Mutational analysis of a minibinder against PhnG

The target was the bacterial phosphonate C-P lyase system protein PhnG.

Target sequence: MNGSSNLPADLCSIIMRMDKGSGESLLGLIGGEELAMVKEPETGLLMMTARDSFDTDFYLGEVLVSTAEVQYRGKSGYAMLMGDEPERALMAASVEAILQTDNDDLKEQLRRFMAEEGEKIKAAQEKEDALVAKTIVSFESMDRK

Starting binder sequence: MNKLEKFVDQLEDFLKDAFKEIAEENDLDDITADYEIDGDDFLANFRDEDGDILLTVIIPLELERRRR

The two are predicted to dock like this:
């Protein structure tokens, strides 16, 4: 990997989707560690322009993003997330940095925590998907009749 | 070159959703997208059924700060 430092996609998704109480628990898990903020977590905008087929650029809008960058024991973690979620960006960057270290006890605790959160989110998603599928089938039946 | 790969995946999904409304308004059913990083810019090319570019969305990956 030639310079990729992104948190694995499933862990980033879990951090974005876990509830506030779980976020507090994650912060408690890593709170004793000396994480250094390379850049304070912040929320900002990415500019969007559009280019048409005549090579003319025009303003399209902005994307709201939150970022954080940390160092932990010489390892860097970085996160850029959609939305106004600077605390979650900090969590994601911190976990990424920690997982690159040889702190096996903390890494195992984080892996266990994330697996449990992932199962809760997966179960909730499967329940929601089942409800959406039932709704779509009912709606389509009404329309065809 | 994949430093922001996970964010790029989220951005792709966001752009697909936003562009879906535009496609519906113009009765375009088979719009495809391809994505690339060119320097510090994220590019999304949206193409018609024939592969011709309808629109390229350009997002510089440098934050514009919110007003403090």
């Amino acid at each position: 990997m030639n310079g990729s430092s992104n948190l694995p996609a499933d862990l980033c998704s879990i951090i974005m989707r876990m509830d506030k109480g779980s976020g507090e628990s994650l912060l408690g898990l890593i709170g004793g560690e000396e994480l250094a903020m390379v850049k304070e977590p912040e929320t900002g905008l990415l500019m969007m322009t559009a280019r048409d087929s005549f090579d003319t650029d025009f303003y399209l809008g902005e994307v709201l993003v939150s970022t954080a960058e940390v160092q932990y024991r010489g390892k860097s973690g970085y996160a850029m997330l959609m939305g106004d979620e600077p605390e979650r960006a900090l969590m994601a960057a911190s976990v990424e940095a920690i997982l690159q270290t040889d702190n096996d006890d903390l890494k195992e605790q984080l892996r266990r925590f994330m697996a449990e959160e992932g199962e809760k989110i997966k179960a909730a998603q499967e329940k929601e998907d089942a409800l959406v599928a039932k709704t779509i089938v009912s709606f389509e039946s009404m329309d065809r009749k | 070159m994949n430093k922001l790969e996970k964010f790029v995946d989220q951005l792709e999904d966001f752009l697909k959703d936003a562009f879906k409304e535009i496609a519906e308004e113009n009765d375009l059913d088979d719009i495809t997208a391809d994505y690339e990083i060119d320097g510090d810019d994220f590019l999304a090319n949206f193409r018609d059924e024939d592969g011709d570019i309808l629109l390229t969305v350009i997002i510089p990956l440098e934050l514009e700060r919110r007003r403090r």

All structures and outcomes reported here were computed rather than measured, and real binding may differ.

1. Lys6→Pro + Gln10→Leu + Pro60→Thr ranked far lower than the starting design, which remained the template, the best design so far. Binder Lys6 had rested against target Pro8 and Ala9, while the other two residues only grazed PhnG. The mutant could not be placed reliably. Proline may have disturbed the binder's first helix, but the mutations' effects could not be separated.

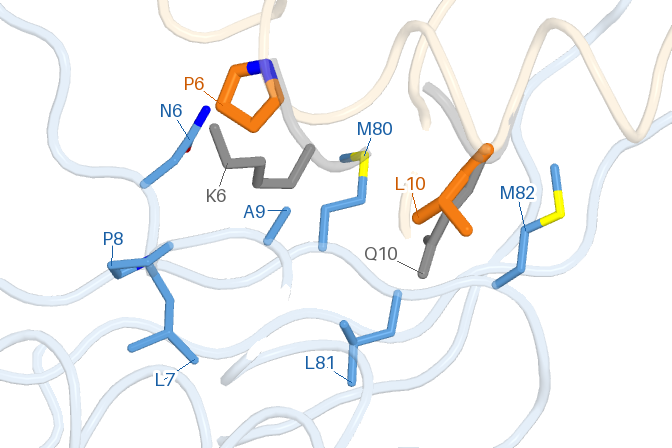
Lys6→Pro + Gln10→Leu, overlaid on the earlier pose near target Pro8, Ala9 and Met82, with old side chains gray, new ones orange and target residues blue. In every panel, a dashed line is a polar contact in that particular model; a bond that most other predictions lack is treated as absent in the text.

2. Met1→Leu + Ile58→Gln + Leu63→Ile left predicted binding essentially unchanged and was not kept. In a shifted pose, binder position 58 retained its backbone hydrogen bond to target Thr49 but stopped packing against Arg51. Binder Ile63 still met target Gly44, Leu46 and Val65, though no longer Glu42 or Thr67. Binder position 1 made no lasting contact in either form.

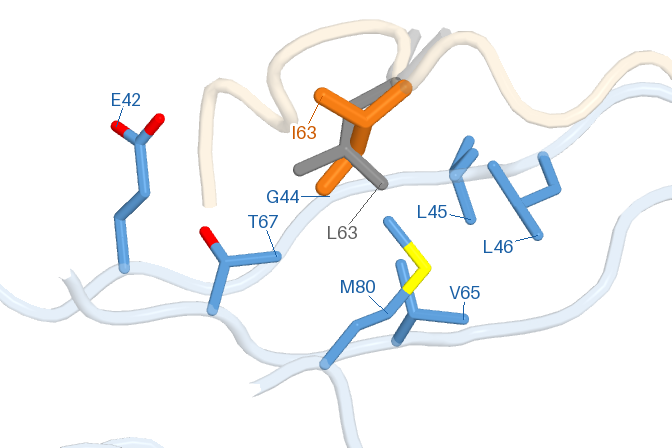
Leu63→Ile beside target Glu42, Gly44, Leu46, Val65 and Thr67.

3. With Lys6→Tyr, predicted binding was stronger, and the mutant became the template. The lysine, in the binder's first helix, had touched target Pro8 and Ala9. Tyrosine lay along Ala9, Cys12, Ser13 and Met16 of a target helix and reached Leu81 on a target strand. Its broad ring probably covered this largely nonpolar patch better than a flexible, charged chain.

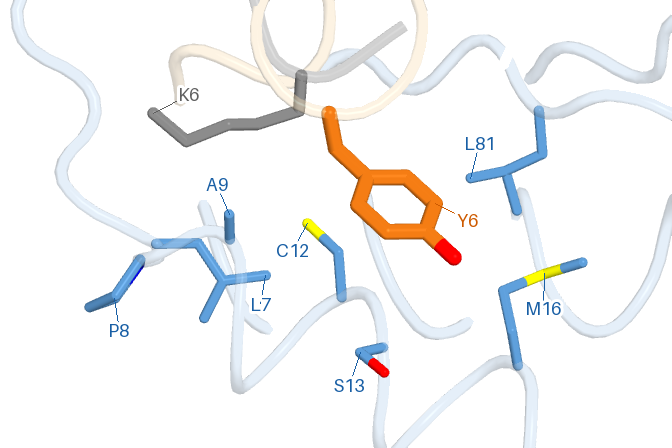
Lys6→Tyr among target Ala9, Cys12, Ser13, Met16 and Leu81.

4. Leu11→Met + Pro60→Glu + Arg65→Leu gave much weaker predicted binding and was discarded. In the template, binder Leu11 lay against target Val63, binder Pro60 brushed target Leu46 and Met47, and binder Arg65 had no consistent partner. No dependable pose emerged to show which mutation was responsible.

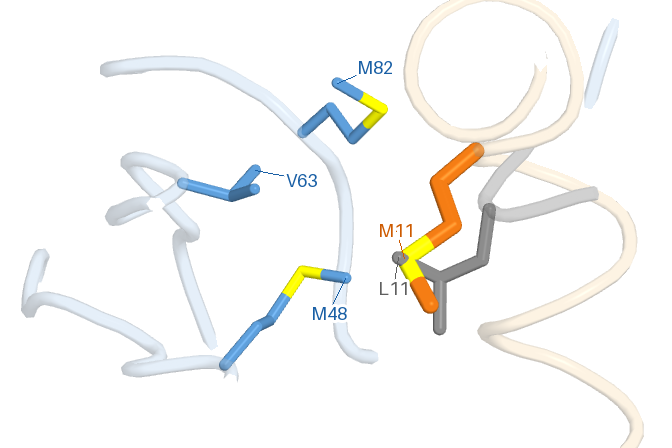
Leu11→Met near target Met48, Val63 and Met82.

5. Pro60→Glu alone ranked far below the template, and so could have accounted for the preceding loss. Again the complex was uncertain. The proline's marginal contact with target Leu46 and Met47 hardly explained such a drop. Its ring may instead have held the binder's third strand in a shape suited to pairing with the target.

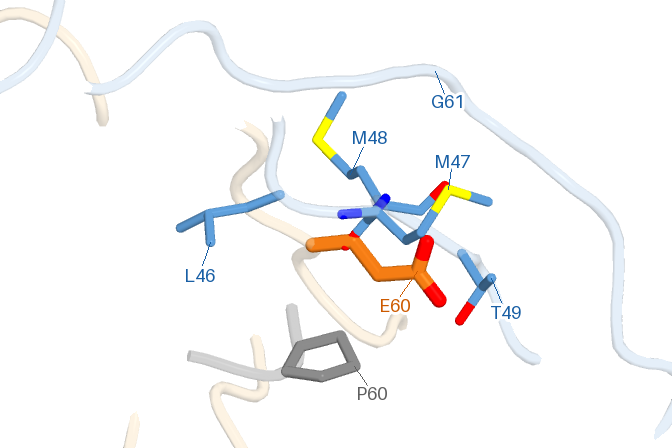
Pro60→Glu, overlaid on the earlier pose near target Leu46, Met47 and Met48.

6. Asn2→Thr + Val57→Gln + Arg67→His greatly weakened predicted binding and was rejected. Of these binder residues, only Val57 on the third strand had made steady contact, with target Met48 and Leu60. A polar amide would plausibly suit these hydrophobic neighbours poorly, although the mutation was not isolated and the mutant had no trustworthy pose.

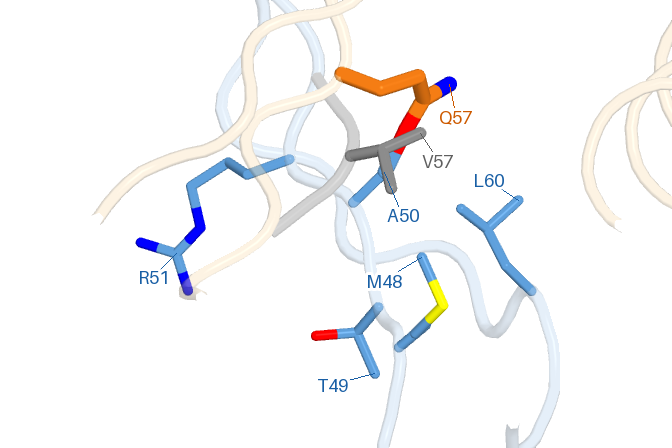
Val57→Gln beside target Met48, Ala50 and Leu60.

7. Met1→Val + Lys3→Gly + Glu64→Pro ranked level with the template, which was retained. Binder position 3 gave up its packing against target Tyr78 and Ala79, and binder position 1 remained peripheral. Binder Pro64, lacking an amide hydrogen, did not keep the backbone bond to target Leu45. New packing between binder Leu11 and target Met82 may have offset these losses.

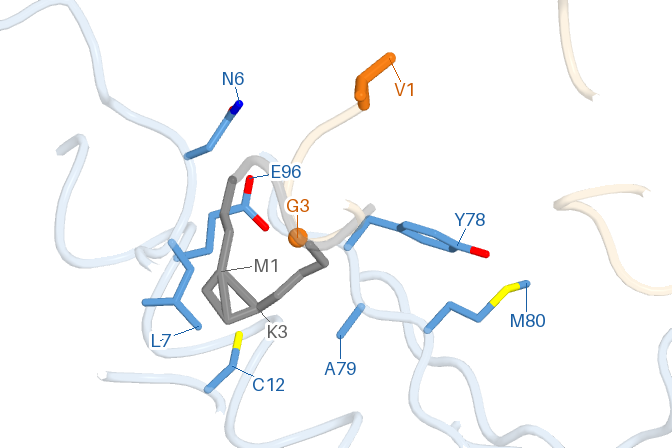
Met1→Val + Lys3→Gly near target Asn6, Tyr78, Ala79 and Glu96.

8. Val57→Ile made no appreciable difference to the ranking and was not adopted here. Like valine, isoleucine sat against target Met48 and Leu60, suggesting that this hydrophobic site had room for an extra carbon but gained little from it.

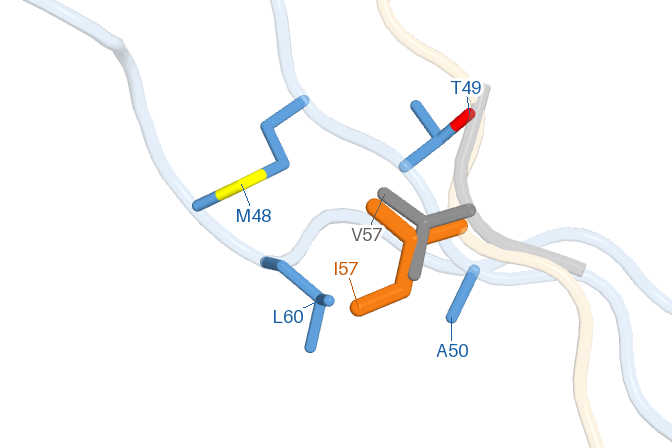
Val57→Ile beside target Met48 and Leu60.

9. For Gln10→Tyr + Ile53→Asn + Leu55→Glu, predicted binding was far weaker, and the template stood. Binder Gln10 had hydrogen-bonded to the backbone of target Met82, binder Ile53 had skimmed target Ser53, and binder Leu55 had packed against target Ala50, Asp52 and Phe58. The mutant's placement was unresolved. A carboxylate beside target Asp52 and Phe58 was one plausible cause, and loss of the glutamine's hydrogen bond another.

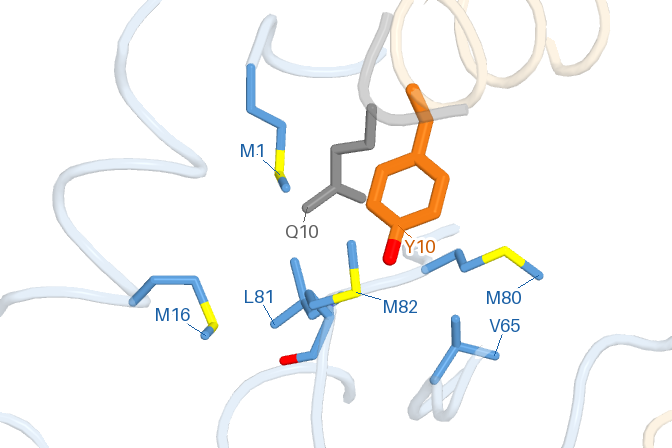
Gln10→Tyr near target Met16, Met80, Leu81 and Met82.

10. Asn2→Leu + Lys3→Pro + Leu55→Met ranked about the same as the template and was set aside. Binder Leu2 and Pro3 only grazed the target's N-terminal loop, and the lysine's packing against target Tyr78 and Ala79 disappeared. Binder Met55 retained target Ala50 alone. As in mutant 7, Lys3 appeared dispensable in this template.

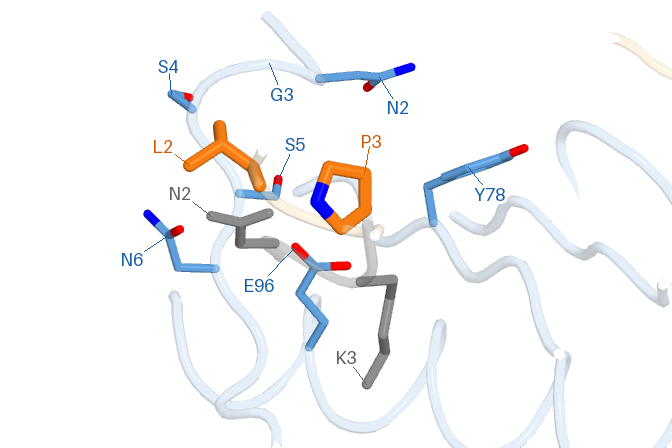
Asn2→Leu + Lys3→Pro near target Ser5, Asn6 and Tyr78.

11. Leu55→Gln + Thr56→Val + Leu63→Tyr ranked much lower and was dropped. No reliable complex was obtained. Binder Thr56 had bonded to target Arg51 through its backbone, which valine could in principle also do. Likelier explanations were a polar residue at binder position 55, facing target Ala50 and Phe58, or a bulky ring where binder Leu63 had met target Glu42 and Gly44.

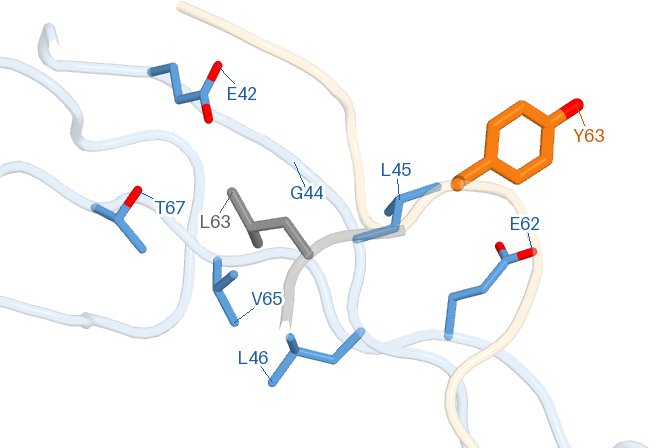
Leu63→Tyr, overlaid on the earlier pose near target Glu42, Gly44 and Leu46.

12. After Leu63→Ala, predicted binding was comparable, so the template stayed. The shortened loop residue lost its packing against target Glu42 and Gly44 and only brushed Leu46 and Met80, while binder Leu11 gained contact with target Met82. A large side chain therefore seemed unnecessary at position 63.

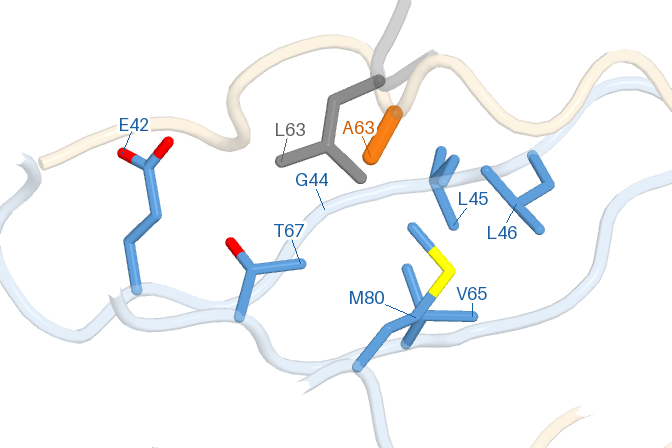
Leu63→Ala near target Glu42, Gly44, Leu46 and Met80.

13. Arg68→Gln was neutral in the ranking and was not carried forward. The binder's terminal residue lost a faint contact with target Leu45, and binder Lys3 no longer packed against target Tyr78. Neither contact appeared to contribute much.

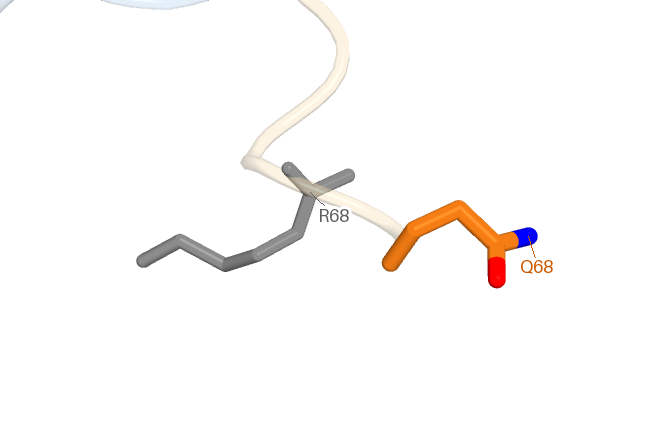
Arg68→Gln, with the old binder overlaid on the new pose and no target residue close enough to draw.

14. Leu55→Met by itself ranked alongside the template without replacing it. Methionine kept the contact with target Ala50 but not those with Asp52 and Phe58. Set against glutamate and glutamine in mutants 9 and 11, this suggested that nonpolar character mattered more than exact shape, although both of those mutants carried other mutations.

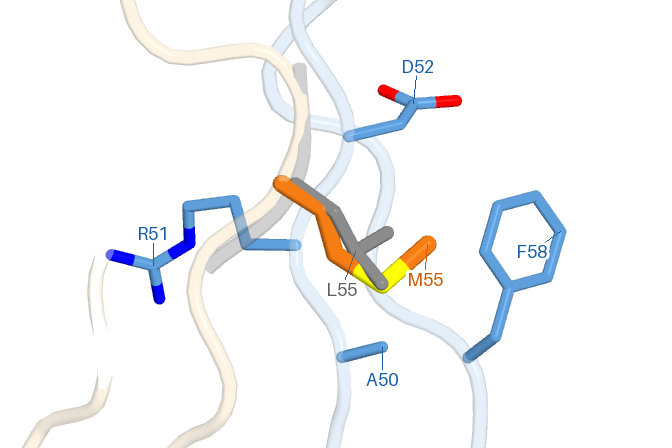
Leu55→Met beside target Ala50, Asp52 and Phe58.

15. Val57→Ile + Glu62→Pro + Arg65→Leu ranked higher and became the new template. Binder Ile57 still lay against target Met48 and Leu60. In the binder's C-terminal loop, Pro62 and Leu65 both packed against target Met80, whereas their charged predecessors had made little or no contact. The pose shifted, giving backbone hydrogen bonds from binder Met1 and Lys3 to target Ala9 and Leu7, respectively. In exchange, binder Lys3 and Tyr6 lost their respective packing against target Tyr78 and Leu81, and binder Gln10 lost its hydrogen bond to target Met82. Since Val57→Ile alone had been neutral, the gain probably involved the loop mutations, perhaps through nonpolar cover of target Met80, though neither was tested singly.

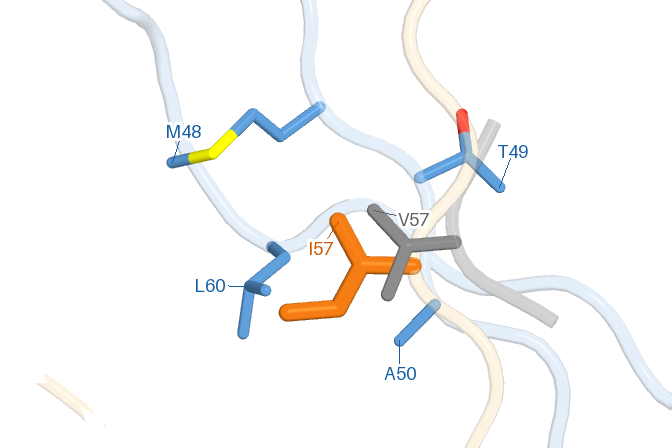
Val57→Ile near target Met48, Thr49, Ala50 and Leu60.

16. Met1→Ser + Asp41→Lys + Leu61→Glu made predicted binding much weaker and was rejected. The pose moved, and the backbone bonds from binder positions 1 and 3 to target Ala9 and Leu7 were lost, although earlier contacts with target Tyr78, Leu81 and Met82 returned. Binder positions 41 and 61 had no steady target contact before or after. The contacts did not fully explain so large a drop, and the altered charges may have affected the binder's own fold.

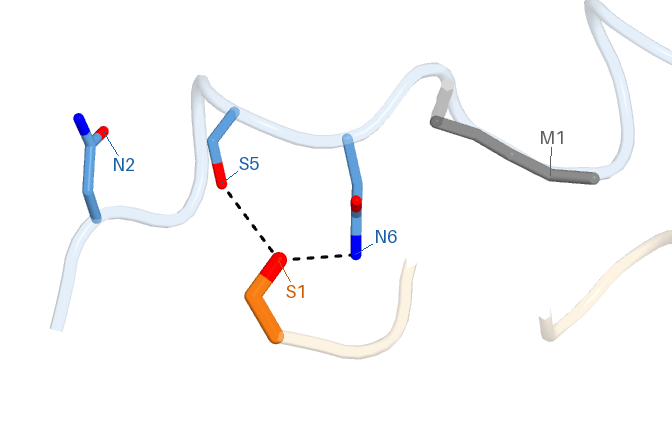
Met1→Ser, with the old binder overlaid on the new pose, near target Asn2, Ser5 and Asn6.

17. Lys3→Pro ranked lower, leaving the template in place. Binder Lys3 had by now acquired a salt bridge to target Glu96, packing against Asn6, and hydrogen bonds to the target backbone at Leu7 and Tyr78. Proline lay against target Tyr78, Ala79 and Glu96 but made none of these polar bonds, and the bond between binder Met1 and target Ala9 also vanished. The substitution had probably been tolerated in mutant 10 because the earlier template lacked this network.

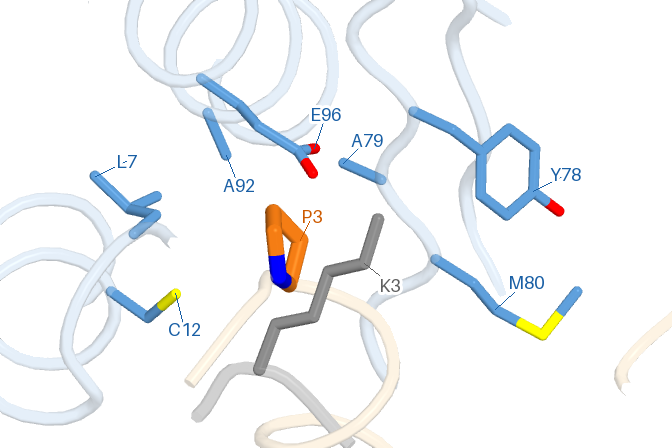
Lys3→Pro among target Leu7, Tyr78, Ala79 and Glu96.

18. With Arg68→Asn, predicted binding was effectively the same, and the template was kept. Both residues merely skimmed the target's N-terminal loop around Ser5 and Asn6, again suggesting little role for the binder's terminal side chain.

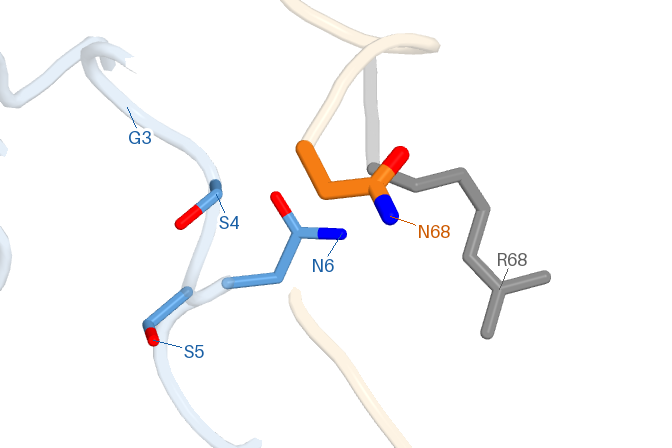
Arg68→Asn near target Ser4, Ser5 and Asn6.

19. Met1→Ser + Lys3→Pro + Phe7→Leu weakened predicted binding and was not retained. The binder's N-terminal bonds to target Leu7, Ala9, Tyr78 and Glu96 were lost. Binder Phe7 had spanned target Leu46, Val65, Met80, Leu81 and Met82, whereas leucine reached only Val65 and Met80. The smaller side chain may have covered this hydrophobic sheet less well, but Lys3→Pro alone had already lowered the rank. Because Met1→Ser here accompanied a smaller drop than in mutant 16, it was unlikely to explain that result alone.

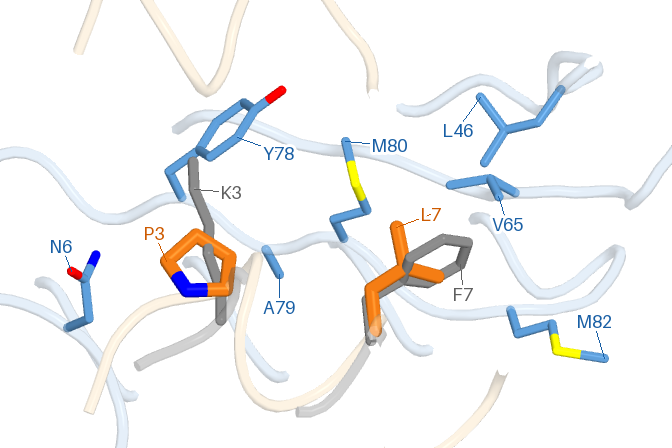
Lys3→Pro + Phe7→Leu, with the old binder overlaid on the new pose, near target Leu46, Val65, Tyr78, Met80 and Met82.

The best design overall was mutant 15, which carried Lys6→Tyr + Val57→Ile + Glu62→Pro + Arg65→Leu. It ranked far higher than the starting design, and its interface was predicted with confidence.

Final binder sequence: MNKLEYFVDQLEDFLKDAFKEIAEENDLDDITADYEIDGDDFLANFRDEDGDILLTIIIPLPLELRRR

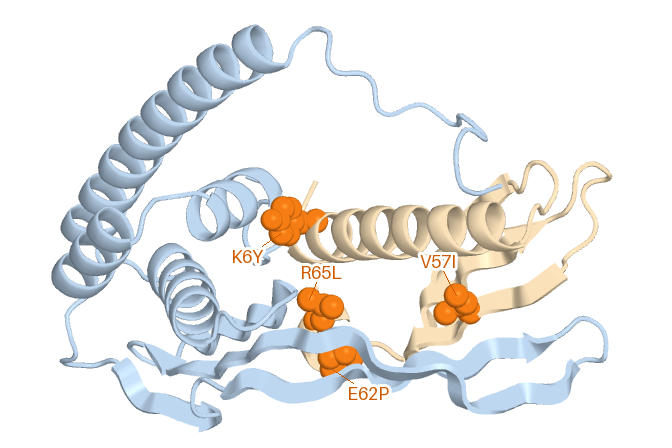
The final complex, with the target pale blue, the binder pale orange and the side chains that differ from the start as orange spheres.

Taken together, the predictions favored a binder that engaged PhnG through both a helix and a paired strand. On the helix, the best design had aromatic side chains over nonpolar surfaces: Tyr6 along target Ala9, Cys12 and Met16, and Phe7 and Phe14 on the target sheet around Met82. Only the tyrosine's benefit was isolated. On the strand, binder Thr56 and Ile58 bonded through the backbone to target Arg51 and Thr49, while hydrophobic residues at binder positions 55, 57 and 59 covered target Leu46, Met48, Ala50, Phe58 and Leu60. Leucine or methionine served at 55, and valine or isoleucine at 57.

The predictions also favored nonpolar binder residues at 62 and 65, introduced together against target Met80, and in that pose a lysine at binder position 3 facing target Glu96. Binder position 63 tolerated isoleucine or alanine, and position 68 either amide. The clearest changes to avoid were glutamate in place of binder Pro60 and proline in place of Lys3 once its polar network had formed. On the less certain evidence of combined mutations, the predictions also disfavored polar residues at binder positions 55 and 57 and proline at position 6.